# A nanobody against a strand-and-loop surface of a DUF3168 protein

This site asks a binder to cover aromatic and aliphatic side chains while also satisfying the charged groups that lie among them. Burying the nonpolar surface is generally favorable, but taking water away from an arginine or glutamate is costly unless a polar partner replaces it. Much of the site also lies in loops, whose backbone groups need partners of their own.

The target is a DUF3168 domain-containing protein from Desulfurivibrio's fellow anaerobe Desulfocurvibacter africanus, possibly just one domain of it, and the binder is a nanobody. Every structure and every effect on binding described here is computed, not measured.

Target sequence: MIALLMDSLKGLLQERLADVRLPAVNQTVRAAPVVYLGCLPPPSLDAGPAAEAYPFVLLRWSAGQDEEGASLETVRIEVGVYGANAQAGQDVQEVQAYVLNLLARVRLVLRETRRIDGWELTLPMDSLLDEEAACPFGRASIVTTWRTPAPEQPQEEDFYGQDYGQDQQEQG

Starting nanobody: EVQLVESGGGQVETGGSLRLSCQASGSLSSFLFMAWFRQRPGKEREFVATIFIGSDTTTYGSSVKGRFTISRDNAKSTVYLQMNSLKPEDTAVYYCYADPGISTSWGQGTQVTVSS

Modelled complex:
């Protein structure tokens, strides 16, 4: 079931990125990126406990392909960083360094892991800088594809009968 | 696609004020931030101000801090840039810029001209 893959990817990245320290909005200390599924959390209109999204890693299922003897699931991994107190106009290149370093760390974790609960990462794994993002914001993405050797079996052993397509695309 | 429509540009004398508006085609509730950038004649596009939707945190470029204020009206899906104490150096095309959570988007821009 794709939802189990997505949950396992979130847990892996949350654990393996926990020591990363990036600038956070309106904070004097750096934080690890938060890993999200499907969409970034909507901001609370009461602004109280709503977490700011930057820095983040966002996991989005984007496509599935069934082949003879296997299924392929495409998960897009998006990263976002913010050059918060870089003193406006100072070292504008720090944002690019932050985004590239986070991207490199995610790529390393994925290549070192290779397998998650019966899913296997396939190559190539394409990375792309978001050229529309402008300092102090940095964004990039990775397209990952995961192969399951037994295309029908995981669904029969899950609890449900709910729709794991609840991974809704609520960004927008 | 998210669409951003700027308005409120125009001509004003030095020391004057203008308020720019940027209306988004969808609810701000899913946005991470909205921001203003400007492109002065012969220069690259530069950062002016940001408002982060979740925390209401605002940040400003050094050349406008203290003179400009970014704010929002959630009911109208609109972000404002109040520009006070305008100088000829503030003459630029002002662009709205937002992150609705997937990728960022730019508006088409509105011209601000500050005469001596």
């Amino acid at each position: 079931m794709i939802a189990l893959l997505m949950d396992s990817l979130k847990g892996l990245l949350q654990e393996r990125l926990a020591d990363v320290r990036l600038p956070a909005v309106n904070q004097t200390v750096r934080a690890a990126p938060v890993v999200y599924l499907g969409c970034l959390p909507p901001p609370s209109l009461d602004a109280g406990p709503a977490a700011e999204a930057y820095p983040f890693v966002l996991l989005r299922w984007s496509a599935g392909q069934d082949e003879e003897g296997a299924s392929l699931e495409t998960v897009r991994i998006e990263v976002g960083v913010y050059g918060a107190n870089a003193q406006a106009g100072q070292d504008v290149q720090e944002v690019q360094a932050y985004v590239l370093n986070l991207l490199a760390r995610v790529r390393l974790v994925l290549r070192e892991t290779r397998r998650i609960d019966g899913w296997e990462l396939t190559l190539p794994m394409d990375s792309l800088l978001d050229e529309e993002a402008a300092c102090p914001f940095g964004r990039a993405s990775i397209v990952t594809t995961w192969r399951t050797p037994a295309p029908e079996q995981p669904q029969e052993e899950d609890f449900y009968g709910q729709d794991y397509g609840q991974d809704q695309q609520e960004q927008g | 696609e998210v669409q951003l429509v700027e308005s409120g540009g125009g001509q004003v004398e030095t020391g004057g004020s203008l308020r720019l508006s940027c209306q988004a085609s969808g609810s701000l509730s899913s946005f991470l931030f909205m921001a203003w950038f400007r492109q002065r004649p012969g220069k690259e596009r530069e950062f002016v101000a940001t408002i982060f939707i979740g925390s209401d945190t605002t940040t400003y470029g050094s050349s406008v801090k203290g003179r400009f204020t970014i704010s929002r009206d959630n009911a109208k899906s609109t972000v404002y840039l109040q520009m006070n104490s305008l100088k000829p150096e503030d003459t630029a095309v002002y662009y709205c810029y937002a992150d609705p959570g997937i990728s960022t988007s730019w508006g088409q821009g509105t011209q601000v001209t500050v005469s001596s």

Numbering runs sequentially along each chain and follows no antibody scheme. Each round starts from the best design so far and is compared with it.

## The aromatic residues around target Phe137

Round 1 makes the CDR3 replacement Y97N, which is predicted to be deleterious. Binder Tyr97 rests against target Phe137 and hydrogen-bonds to the backbone of target Ala134. The variant cannot be placed reliably on the target. Asparagine can form hydrogen bonds, but it is probably too short to make this one, and it has no ring for packing.

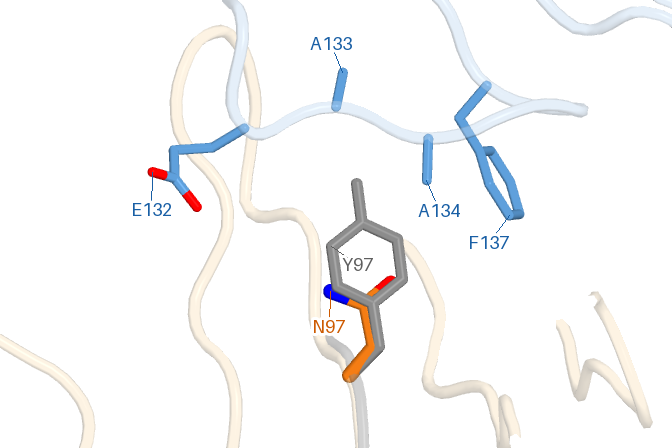
Y97N laid onto the earlier pose, with the old side chain gray, the new one orange, and target residues including Ala134 and Phe137 blue. In every panel, a dashed line is a polar contact in that particular model; the text follows the consensus of the predictions, so the two can differ.

Round 2 tries Y97W, and predicted binding is weaker. No dependable complex emerges. Tryptophan keeps an aromatic surface but is bulkier and lacks the hydroxyl, which suggests that a ring alone is not enough beside target Ala134 and Phe137.

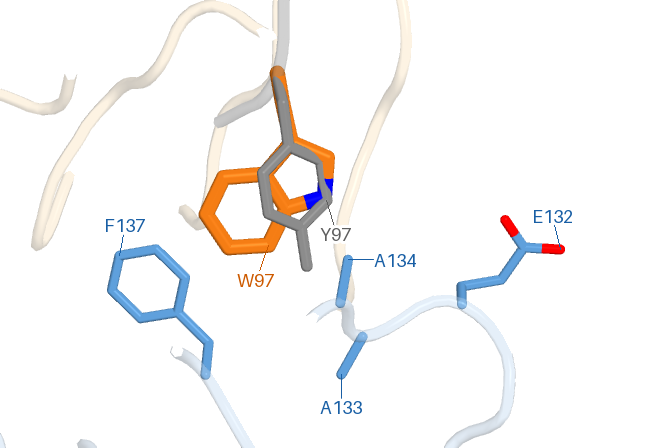
Y97W laid onto the earlier pose, beside target Glu132, Ala133, Ala134 and Phe137.

Round 3 combines L32W+F52W, in CDR1 and CDR2, and is predicted to be neutral. Binder Trp32 keeps the leucine's contacts with target Leu40 and Ala53, loses Tyr54, and adds Pro41, Pro43 and Glu52. Binder Trp52 stays on target Val25 and Phe137, exchanging Tyr82 for Glu52 and Tyr54. Elsewhere, binder Phe37 meets target Phe137, while binder Thr59 and the Gly101 backbone hydrogen-bond to target Gln87 and Arg139, respectively. The extra contacts bring no clear predicted gain, and the pair is not kept.

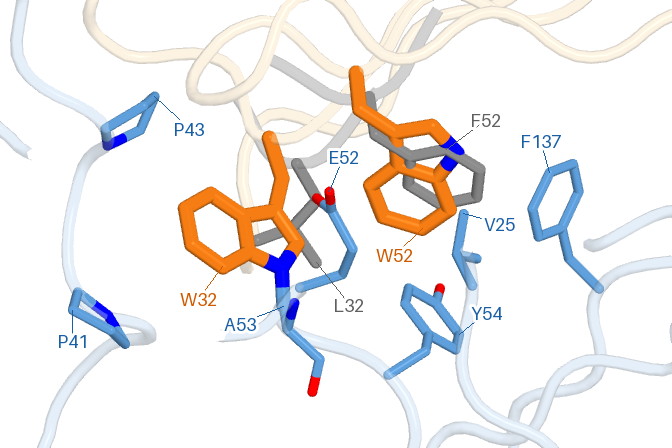
L32W+F52W among target Val25, Pro41, Pro43, Glu52, Ala53, Tyr54 and Phe137.

In round 4, Y97R is expected to hurt. The model cannot settle on a placement for this variant. Arginine has length and hydrogen-bond donors, but it puts a flexible, charged chain where a ring lay against target Phe137. Taken together, these replacements suggest that the position needs tyrosine's particular geometry.

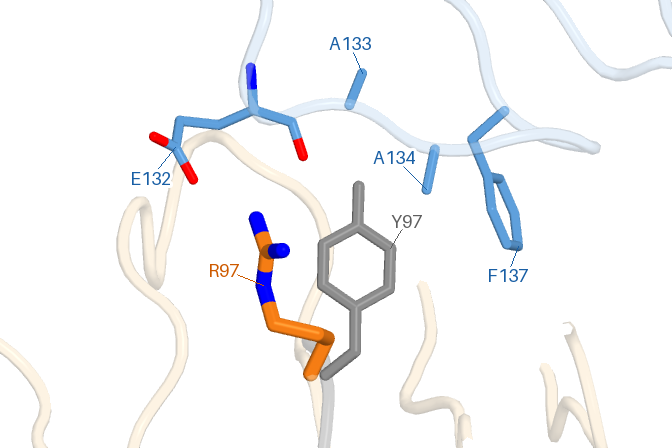
Y97R laid onto the earlier pose, near target Glu132, Ala133, Ala134 and Phe137.

## Target Tyr54 and the loop leading to it

Round 5 introduces F33S in CDR1, and the predicted effect is negative. Binder Phe33 lies against both Tyr54 and Phe137 of the target. The serine variant has no trustworthy pose, and a small polar side chain probably leaves a gap in this aromatic cluster.

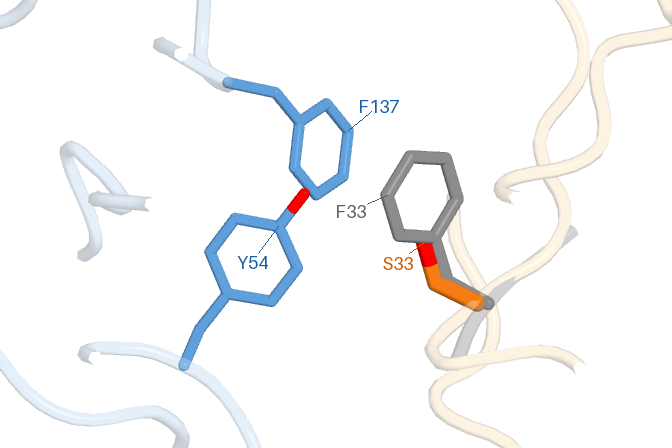
F33S laid onto the earlier pose, with target Tyr54 and Phe137.

With D99S in CDR3, the round 6 design is less likely to bind, by the model. Binder Asp99 hydrogen-bonds to target Tyr54 and forms a salt bridge with target Arg139. The new contacts are uncertain, but neutral serine cannot supply that charge pairing, a likely reason for the loss.

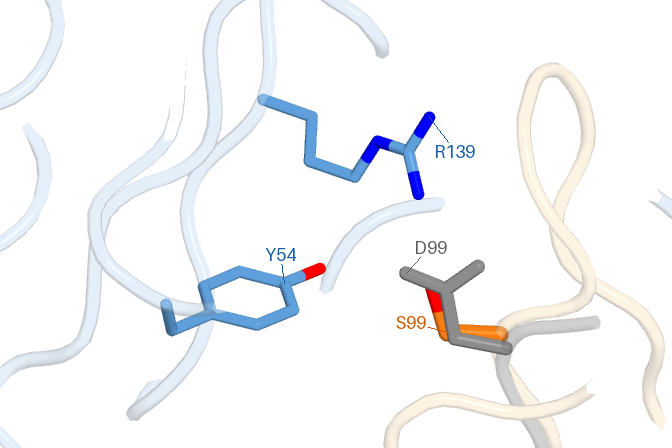
D99S laid onto the earlier pose, with target Tyr54 and Arg139.

Round 7 tests G54E in CDR2, which is predicted to be deleterious. Binder Gly54 only grazes target Pro43, Ser44 and Ala47, and the variant's placement is unresolved, so contacts explain little. Glutamate may crowd the target loop, or CDR2 may need glycine's backbone freedom. The starting nanobody remains the best design so far.

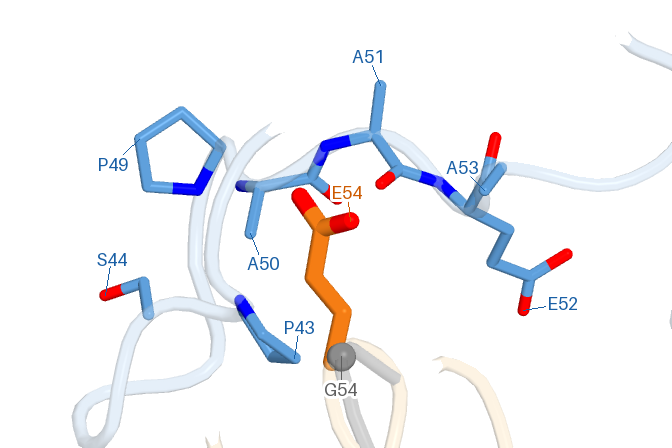
G54E laid onto the earlier pose, near target Pro43, Ser44 and the stretch from Pro49 to Ala53.

## CDR3 and its neighbors at the target strands

Round 8 makes T104V in CDR3, and predicted binding is much stronger. Binder Thr104 makes only glancing contact with target Asp130, Glu132, Ala133 and Arg139, whereas Val104 settles against Glu132. New hydrogen bonds join binder Trp106 to target Glu132 and the binder Gly54 backbone to target Glu52. Valine has nearly threonine's shape, with a methyl in place of the hydroxyl. It may suit the carbon portion of the glutamate while sparing the cost of burying a polar group. T104V is carried forward.

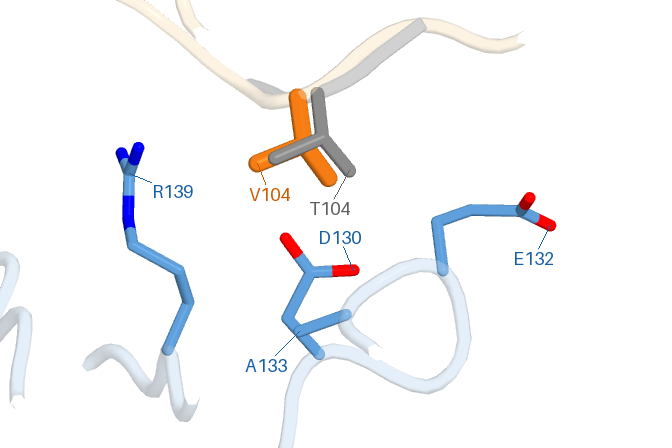
T104V beside target Asp130, Glu132, Ala133 and Arg139.

Round 9 pairs CDR2 and CDR3 replacements, F52L+G101L, with a strongly negative predicted effect. Binder Phe52 sits against target Val25, Glu52, Tyr82 and Phe137 in the best design so far, while binder Gly101 just brushes target Leu40 and Leu58. The variant gives no reliable complex, and this round alone cannot assign the loss to either replacement.

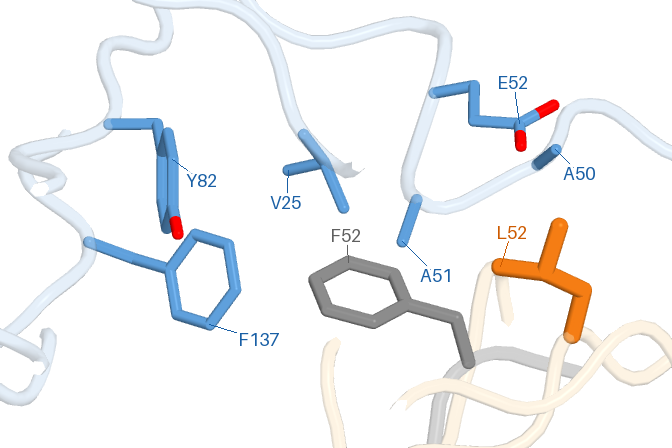
F52L with target Val25, Ala50, Ala51, Glu52, Tyr82 and Phe137.

Round 10 takes G101L alone, and it is expected to hurt greatly. Again the placement is uncertain. A leucine might seem suited to target Leu40 and Leu58, but this version of CDR3 may be unable to point it toward them. Since G101L suffices for a large predicted loss, the effect of F52L remains unknown.

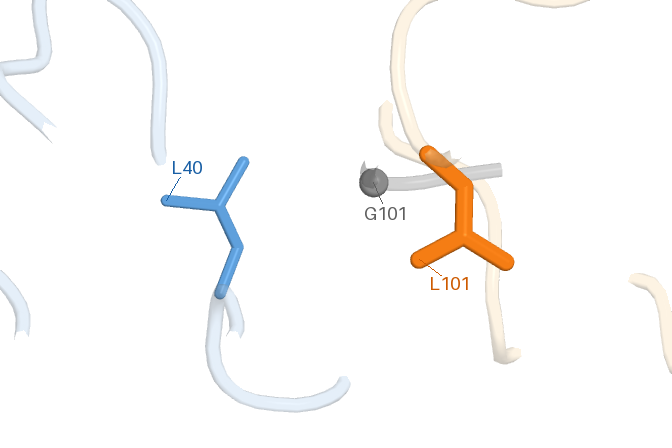
G101L laid onto the earlier pose, next to target Leu40.

In round 11, I102P makes the design far less likely to bind, by the model. The backbone of binder Ile102 hydrogen-bonds to target Arg139, on a strand. No dependable pose shows what becomes of that bond. Proline restricts the backbone, and with binder Pro100 close by it may make CDR3 too rigid to fit.

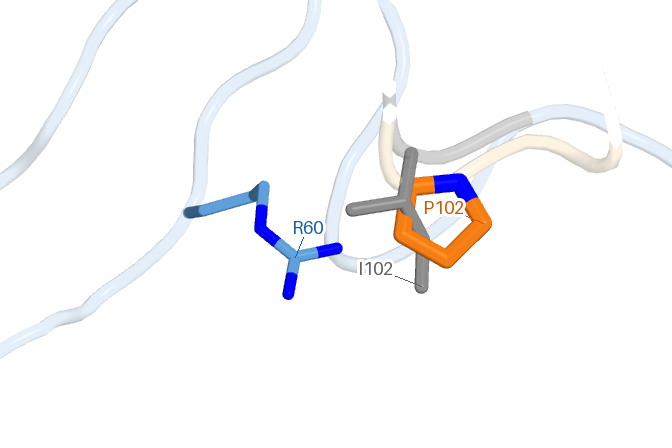
I102P near target Arg60.

Round 12 applies Y97W to the Val104 design, and predicted binding is much weaker. Before the replacement, binder Tyr97 still engages target Phe137 and the Ala134 backbone. Afterward, the nanobody cannot be positioned with confidence. The change at position 104 apparently does nothing to relax the preference for tyrosine.

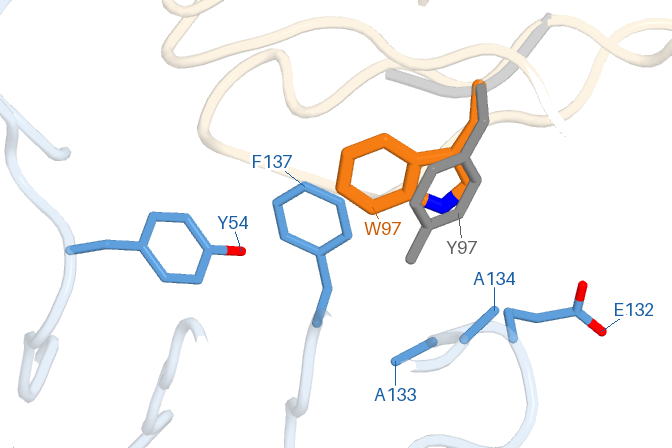
Y97W laid onto the earlier pose, among target Tyr54, Glu132, Ala133, Ala134 and Phe137.

Round 13 makes P100N+G101L, which is predicted to be beneficial. Binder Pro100 has no consistent target contact, and Asn100 only skims target Pro42. Binder Leu101, however, now lies against target Phe56 and Leu58 and makes a backbone hydrogen bond to target Arg139. The pose shifts, and target Glu52 gains a hydrogen bond from binder Thr57 while losing the one from binder Gly54. Binder Thr50 also leaves target Phe137, and binder Phe52 leaves target Tyr82.

This variant differs from that of round 10 only at position 100. A plausible reading is that removing the proline lets the loop turn its leucine toward the hydrophobic strand surface. P100N is not tested alone, so the gain belongs to the pair, and both replacements are carried forward.

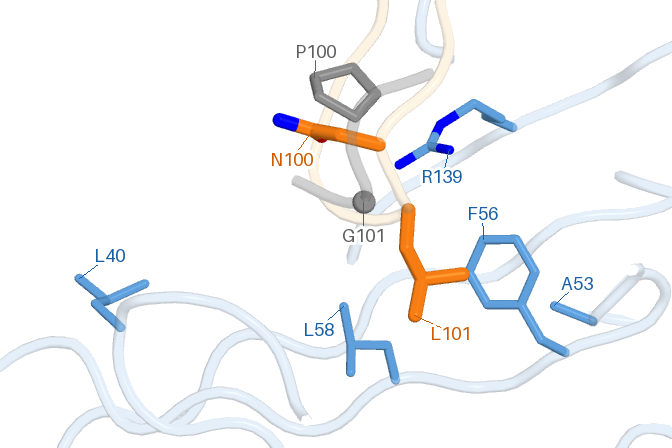
P100N+G101L with target Leu40, Ala53, Phe56, Leu58 and Arg139.

Round 14 tries I102P in this altered loop, and the predicted effect is negative. Binder Pro102 keeps the isoleucine's packing with target Arg60 and its backbone hydrogen bond to Arg139, but loses target Pro41 and Pro42. Binder Thr50, Phe52 and Thr57 gain contact with target Phe137, Tyr82 and Val25, respectively. Meanwhile, binder Phe47 and Thr59 lose target Gln87, and binder Ser62 loses its bond to the target Ala88 backbone. Because the Arg139 bond survives, altered loop shape or poorer packing is the likelier explanation in both proline rounds. Ile102 stays.

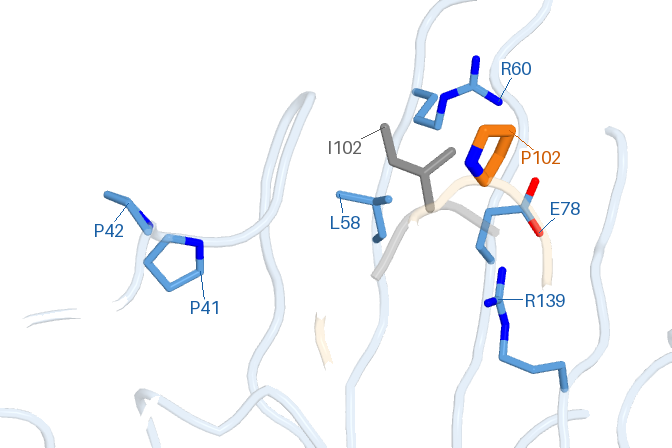
I102P among target Pro41, Pro42, Leu58, Arg60, Glu78 and Arg139.

## CDR2 and CDR1 against the target loops

Round 15 introduces T57I in CDR2, and it is predicted to be strongly deleterious. Binder Thr57 rests against target Asn26 and hydrogen-bonds to target Glu52. Ile57 touches both but cannot make that bond, and the pose shifts. The contrast with T104V is useful: each removes a threonine hydroxyl near a glutamate, but here the hydroxyl has a modelled partner, which is probably left unsatisfied. Thr57 is retained.

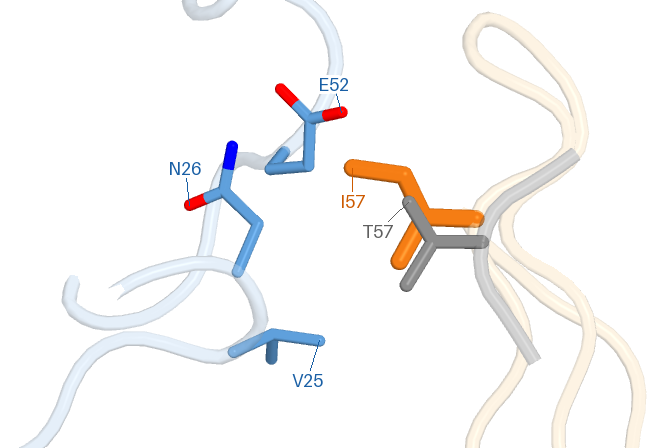
T57I beside target Val25, Asn26 and Glu52.

Round 16 makes F31L in CDR1, which is expected to help. Binder Phe31 has only marginal contact with target Leu45, and Leu31 has similarly little with target Leu40. Elsewhere, binder Val104 gains packing against target Arg139. The local contacts do not explain the result, though the smaller side chain may let the loops settle differently. F31L is kept.

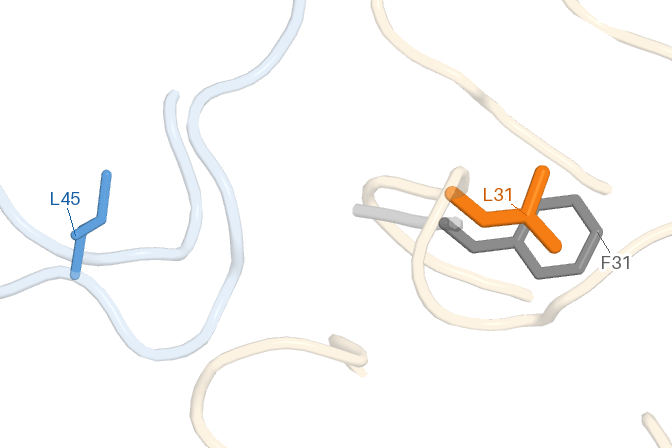
F31L near target Leu45.

## The whole interface

The best design overall carries F31L+P100N+G101L+T104V. Its predicted binding is much stronger than that of the start, and its interface is modelled with confidence.

Final nanobody: EVQLVESGGGQVETGGSLRLSCQASGSLSSLLFMAWFRQRPGKEREFVATIFIGSDTTTYGSSVKGRFTISRDNAKSTVYLQMNSLKPEDTAVYYCYADNLISVSWGQGTQVTVSS

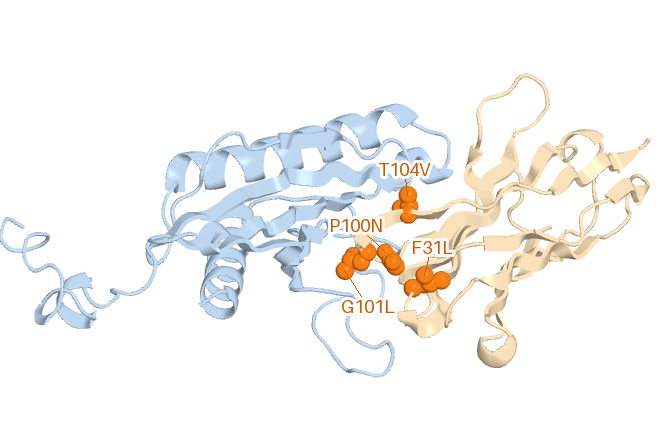
The whole final complex, with the target pale blue, the binder pale orange, and the side chains that differ from the start as orange spheres.

The predictions favor a binder that keeps Phe33 against target Tyr54 and Phe137, and Tyr97 within hydrogen-bonding reach of the target Ala134 backbone. Binder Leu32 and Phe52 pack around this center, with no predicted advantage from enlarging both to tryptophan. Framework residues Phe37, Phe47 and Trp106 line the target loop from Glu132 to Pro136, although no round tests them.

Where a target charge has a polar partner, the predictions favor keeping it: a carboxylate at binder position 99 for target Arg139, and a hydroxyl at binder position 57 for target Glu52. Along CDR3 they favor aliphatic side chains, namely Val104, Ile102 and Leu101, the last together with Asn100. They also prefer leucine to phenylalanine at binder position 31, on the rim.

By the model, the binder changes to avoid are asparagine, arginine or tryptophan at 97, serine at 33 or 99, glutamate at 54, isoleucine at 57, proline at 102, and leucine at 101 while Pro100 remains.